Designing a nanobody against the flagellar protein FliT

The target is FliT from Rhodocyclales, possibly a single domain of it: MLTPEICAAMYQCYASMLTAAQNNDLEALSAHEHTLAQLRMRAVEQHTPIELNRESIETMQAQIARMLEIDAQILEYVGPLLEETRKLLSGSVKDRAVRNAYRSAEF

The starting binder is a nanobody of 116 residues: QVQLQESGGGLVQAGGSLRLSCVASGRSIEDLIVVWFRQAPGKERKFVAAIFSGVTAYAESVKGRFTISRDNAKNTVHLQMNSLKPEDTAVYYCHSKDFWTGDDYWGKGTQVTVSS

This is the structural model for those sequences.
Amino acid sequence: MLTPEICAAMYQCYASMLTAAQNNDLEALSAHEHTLAQLRMRAVEQHTPIELNRESIETMQAQIARMLEIDAQILEYVGPLLEETRKLLSGSVKDRAVRNAYRSAEF
Amino acid sequence: QVQLQESGGGLVQAGGSLRLSCVASGRSIEDLIVVWFRQAPGKERKFVAAIFSGVTAYAESVKGRFTISRDNAKNTVHLQMNSLKPEDTAVYYCHSKDFWTGDDYWGKGTQVTVSS
């Protein structure tokens, strides 16, 4: 179950991932992707229903809307990053980190 | 395993309308972030619109003209495209990401051609 706390944490993680992608910081991107996976696990493990007031619902909706925009922007950045990495191809750890960040959606 | 099938593309005159559909199988559309991308010939793939759990987002170039919506009963996402312009000509791709697992999937695309 997605709580306001987990939603806010995921939003912060997406914002950090966007910054990492814009700076071509593959290690940071990989670390944030790992954090995001842990947050998803916490949300899946959250079984207790919670009552949400209108203000919390509106905040979560705004955060989700921004996460949708960030996700799309990361996908646009990952395309050029993957092409540039292929030109430098040597089996580097950073190449795997970029692939893992992108491939988290192929699981 | 999620599979995505786009439909509704075609040829339309400028100012006209089209409605694209993306039908998902293998997962409930309620668990998917669904994104429309488009790719014009020789250009990079670009974001158009996204939806998850009733929350929507749009590229600035399509705000006010395009509307993304979800039909849970048919496990389908629609993109209603109004006031079409020649610059909207592209192959439109449906992309989905499972919100809970992070898995993603791509459709094969549907061609939209807007003539002047």

The site is mostly helical. Binder I33, A50 and F52 gather around target L68, while V55 rests on target Q61, I64 and A65. From the binder's framework, F37 meets target L75 and F47 meets A72. In CDR3, K97 forms a salt bridge with target D71, F99 lies against target L2 and M10, and W100 touches target A43. Numbering runs sequentially along each chain and follows no antibody scheme. All structures and effects come from computational prediction, and none is confirmed by experiment.

1. Problem: What follows from changing W to E at position 100, D to I at 103 and D to V at 104, all in CDR3? Solution: Predicted affinity is about unchanged, and the starting design stays. E100 touches target V44 where W100 touched A43, and V104 reaches target R103, but binder F99 loses target L2. Position 103 makes no lasting contact either way. A large aromatic at 100 seems dispensable, at least in this combination.

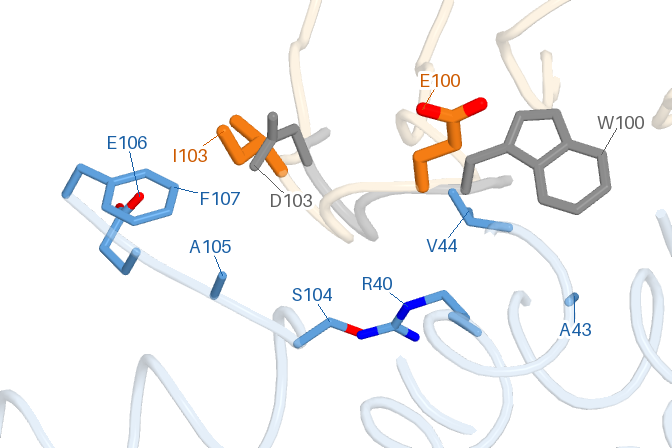
W to E at 100 and D to I at 103 near target R40, A43 and V44, with old side chains gray, new ones orange and target residues blue. In every panel, a dashed line is a polar contact in that particular model; the description keeps to bonds found in a majority of the models.

2. Problem: How does the starting design respond to W to R at position 100 with D to Q at 103? Solution: Predicted affinity decreases sharply, and the variant is dropped. The model cannot place it reliably. Arginine replaces a ring that lay on target A43 and may be repelled by nearby target R40, though the two changes are not separated.

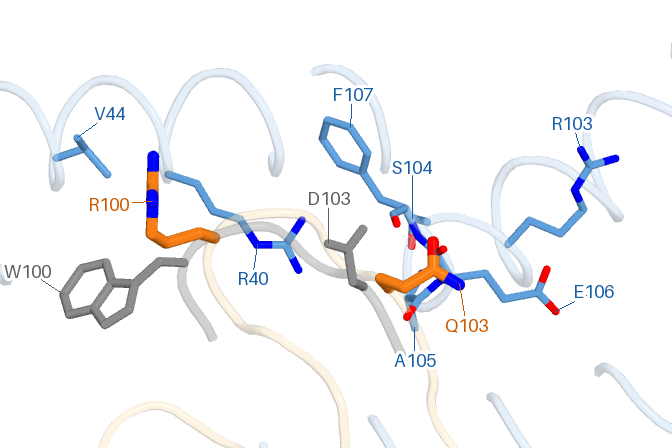
W to R at 100 and D to Q at 103, overlaid on the earlier pose near target R40 and V44.

3. Problem: In CDR2, what comes of F to L at position 52 and T to H at 56? Solution: The pair is expected to hurt and is not kept. F52 lay against target L68, while T56 only grazed A65 and L68. The variant's placement is uncertain, but leucine may cover L68 less well than the broad ring.

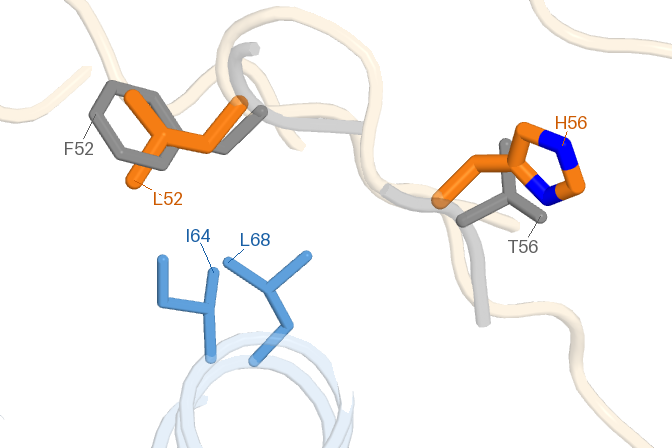
F to L at 52 and T to H at 56, with target I64 and L68.

4. Problem: What is the effect of F to W at position 99 and T to I at 101? Solution: The changes are predicted to be harmless but bring no gain, so neither is kept. The binder shifts, and W99 retains target M10 and the backbone hydrogen bond to R40 while trading L2 for M67. Position 101 loses its faint touch on R40. This nonpolar patch apparently accommodates a larger ring.

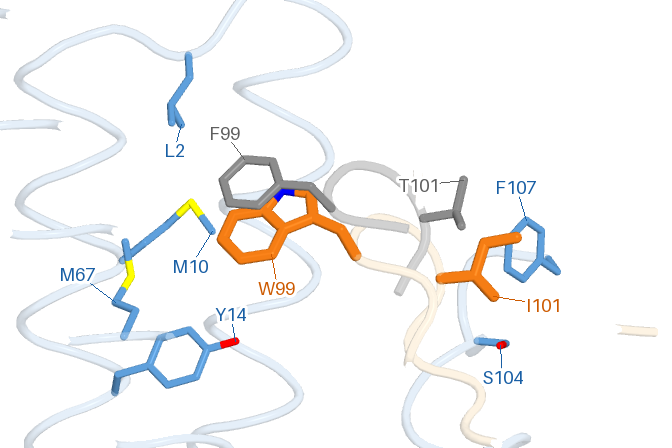
F to W at 99 and T to I at 101, with target L2, M10 and M67.

5. Problem: How does a variant fare with V to G at position 55, D to G at 103 and D to R at 104? Solution: It is far inferior by the score and is discarded. No dependable binding geometry emerges. Neither aspartate had a stable target contact, whereas V55 lay against target Q61, I64 and A65. Losing that side chain is a plausible cause, although the CDR3 changes may contribute.

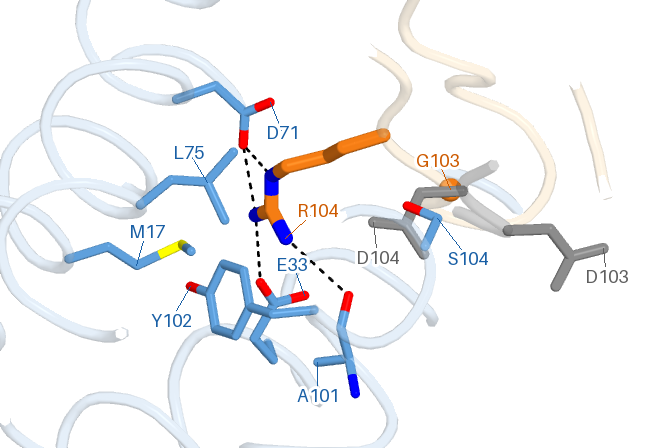
D to R at 104 and D to G at 103, with target D71, L75 and Y102.

6. Problem: What does V to I at position 35, in CDR1, do alone? Solution: Predicted affinity increases, and this becomes the best design so far. V35 made no persistent contact, but I35 reaches target D71 and A72, and binder H95 now meets target L75. The extra carbon probably fills a small gap against the helix while preserving valine's branched, nonpolar character.

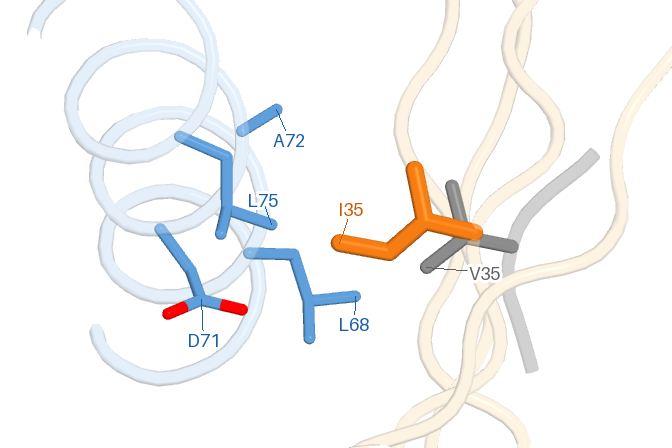
V to I at 35, with target L68, D71, A72 and L75.

7. Problem: With I35 in place, what follows from A to V at position 57 and F to E at 99? Solution: The pair is expected to reduce affinity greatly and is rejected. A57 sat against target E69, and F99 against L2 and M10. The new arrangement is unresolved, but glutamate's charge would suit that oily patch poorly, and valine might crowd E69.

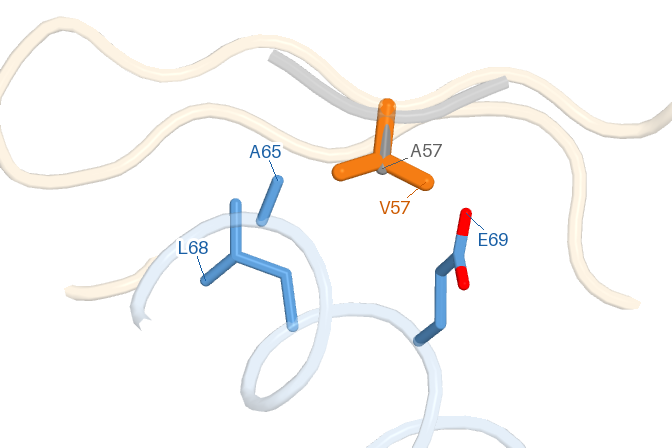
A to V at 57, overlaid on the earlier pose near target A65, L68 and E69.

8. Problem: What happens with I to F at position 33 and K to H at 97? Solution: The variant is inferior by the score, so the best design so far stands. F33 extends from target L68 to M67 and D71. H97 hydrogen bonds to target R40, whose positive charge lay close to the lysine's, but the salt bridge to D71 disappears. Binder W100 also loses a contact with target V44. The lost charge pair may outweigh the added packing.

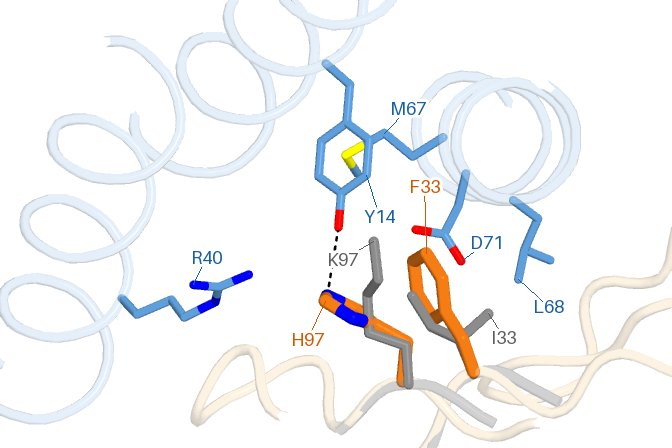
K to H at 97 and I to F at 33, with target R40, M67, L68 and D71.

9. Problem: What results from I to Y at position 35, A to V at 50 and T to P at 101? Solution: The set is predicted to be very harmful and is set aside. The model finds no convincing fit. I35 already reached target D71 and A72, and A50 touched L68, so larger side chains may crowd the helix. Proline could also distort CDR3 where T101 brushed target R40.

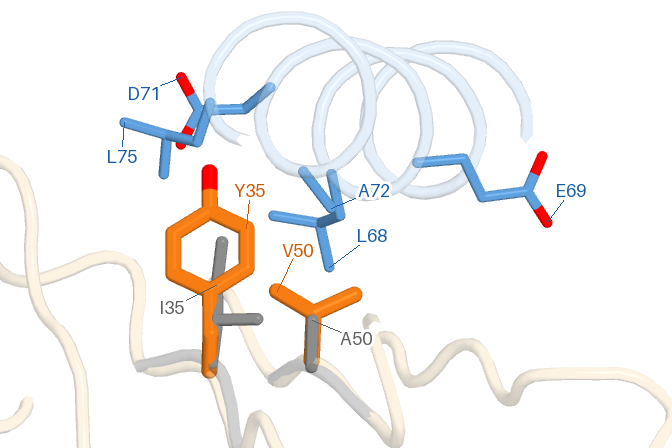
I to Y at 35 and A to V at 50, overlaid on the earlier pose near target L68, D71 and A72.

10. Problem: How do I to E at position 35, F to S at 52 and T to M at 56 affect the design? Solution: Predicted affinity decreases steeply, and none is retained. Without a trustworthy pose, the causes are inferred. Glutamate would bring negative charge beside target D71, and serine removes the ring that covered target I64 and L68. T56 had little contact to lose.

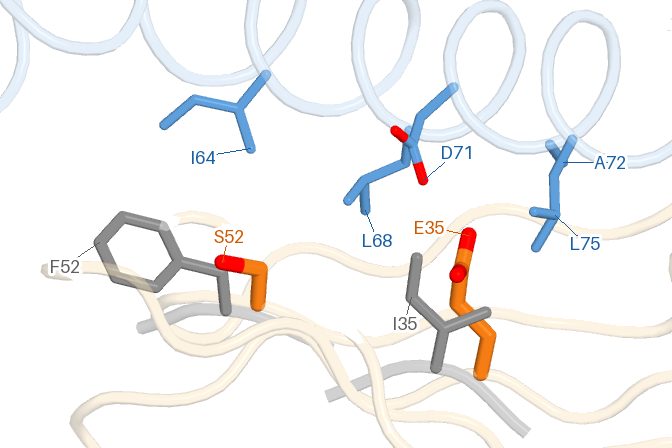
I to E at 35 and F to S at 52, with target I64, L68 and D71.

11. Problem: What does the single change of F to Y at position 99 do? Solution: It is expected to hurt badly, so F99 stays. The binder's placement becomes unreliable. Tyrosine adds only a hydroxyl to the ring that met target L2 and M10. Since the larger tryptophan was tolerated in variant 4, the likelier problem is a polar tip in a nonpolar patch.

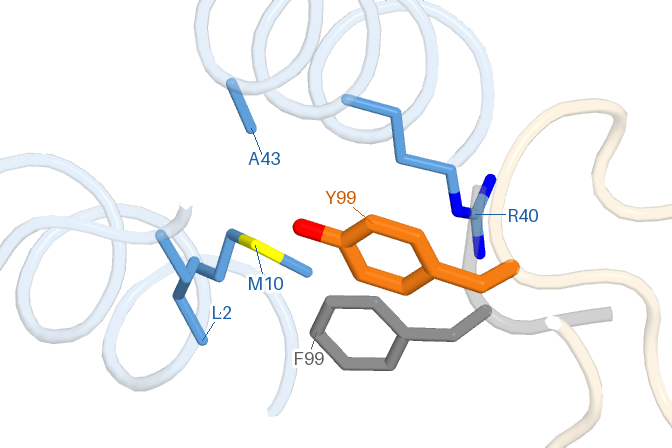
F to Y at 99, with target L2, M10, R40 and A43.

12. Problem: What is the outcome of W to Y at position 100, G to R at 102 and Y to F at 105? Solution: Together they are expected to reduce affinity and are left behind. W100 lay on target A43 and V44, G102 skimmed R40, and Y105 had no regular partner. The variant's geometry is uncertain, but arginine at 102 may be both bulky and repulsive beside R40.

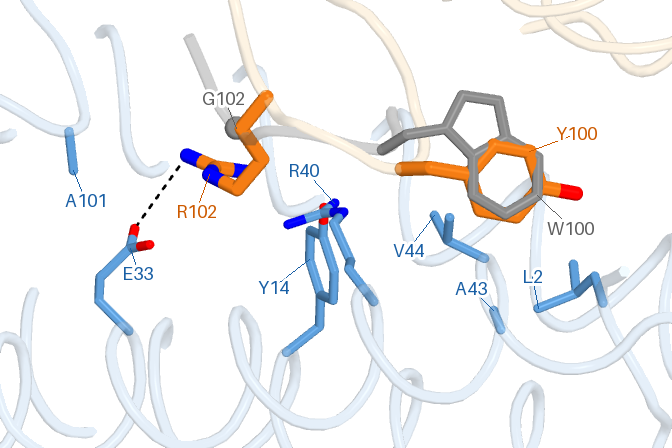
G to R at 102 and W to Y at 100, with target R40, A43 and V44.

13. Problem: What comes of H to W at position 95 with G to A at 102? Solution: The pair is predicted to be helpful and joins I35 in the best design so far. W95 meets target L75 as histidine did, and A102 still only skims target R40. Binder K97 gains a hydrogen bond to target Y14. The larger, less polar ring plausibly covers L75 better, but neither change is tested alone.

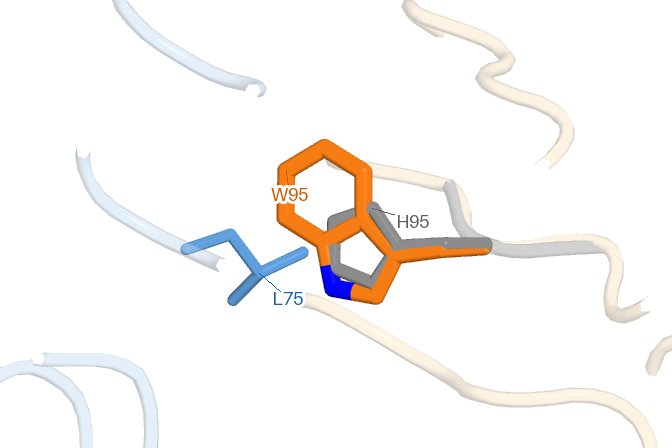
H to W at 95 beside target L75, with the old binder overlaid on the new pose.

14. Problem: How does this design respond to I to A at position 35 and I to R at 51? Solution: Predicted affinity decreases greatly, and both isoleucines stay. No reliable complex is modelled. Alanine probably reopens the gap at target A72 that I35 filled. I51 hardly met target L68, so arginine might instead disturb the nanobody's own packing.

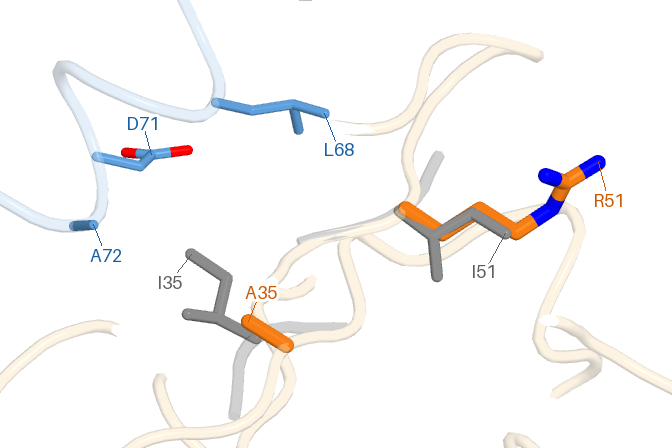
I to A at 35 and I to R at 51, overlaid on the earlier pose near target L68, D71 and A72.

15. Problem: What is the effect of V to Q at position 55 alone? Solution: The change is predicted to be very harmful and is not adopted. Valine nestled against target Q61, I64 and A65, while the glutamine variant finds no settled position. Together with the glycine in variant 5, this suggests a need for a compact, nonpolar side chain.

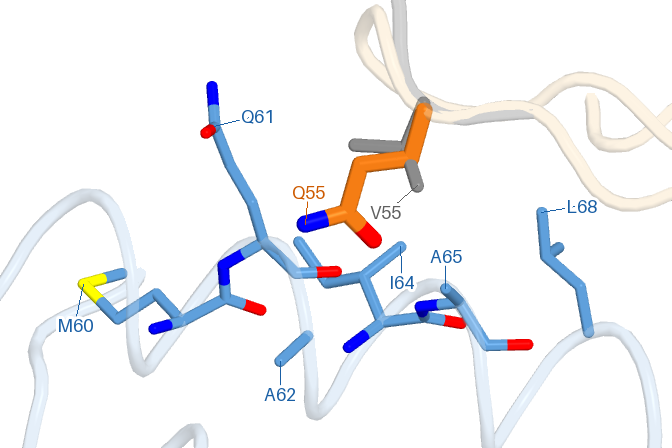
V to Q at 55, overlaid on the earlier pose near target Q61, I64 and A65.

16. Problem: What follows from D to A at position 103, D to Q at 104 and Y to T at 105? Solution: The variant is superior by the score, and all three changes are kept. The binder shifts, and Q104 rests on target A105, whereas D104 only grazed target R86. Binder positions 103 and 105 remain without lasting contacts. Removing negative charge or reshaping the loop may help, but variant 1 also removed both aspartates without gain, and the contacts leave the result largely unexplained.

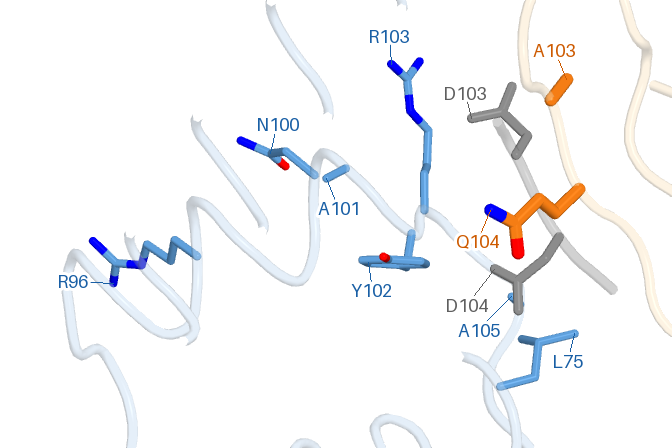
D to Q at 104 and D to A at 103, with target R103 and A105.

The best design overall is variant 16, which carries I35, W95, A102, A103, Q104 and T105. It is far superior to the start by the score, and its interface is predicted with confidence.

Its sequence is: QVQLQESGGGLVQAGGSLRLSCVASGRSIEDLIVIWFRQAPGKERKFVAAIFSGVTAYAESVKGRFTISRDNAKNTVHLQMNSLKPEDTAVYYCWSKDFWTAAQTWGKGTQVTVSS

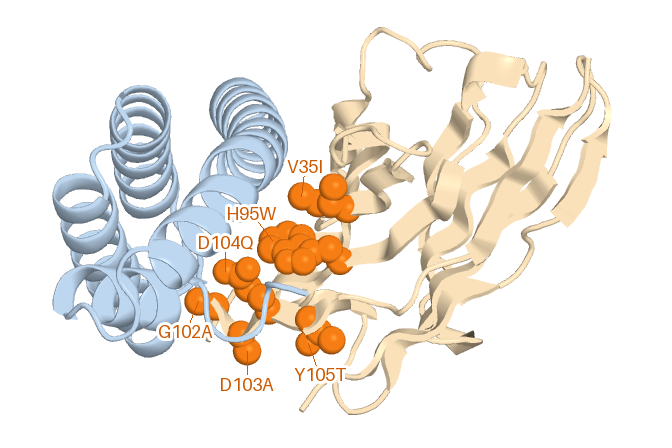
The final complex, with the target pale blue, the binder pale orange and side chains that differ from the start as orange spheres.

Against this target, the predictions favor close nonpolar packing along the helix bearing I64, L68, A72 and L75. Binder I33, A50 and F52 surround L68, and framework F37 and F47 cover A72, with the F47 backbone hydrogen bonded to target E76. The clearest preferences, each from a single change, are isoleucine over valine at binder position 35, valine over glutamine at 55, and phenylalanine over tyrosine at 99, which faces target L2 and M10. Combined changes also support a large ring at 95 against target L75 and lysine at 97 to pair with target D71 and Y14. Positions 100 and 103 to 105 allow more variety.

The predictions argue against polar groups at 55 or at the tip of 99. More tentatively, because these changes came with others, they discourage a tiny, bulky or acidic residue at 35, loss of the ring at 52, and added arginine near target R40.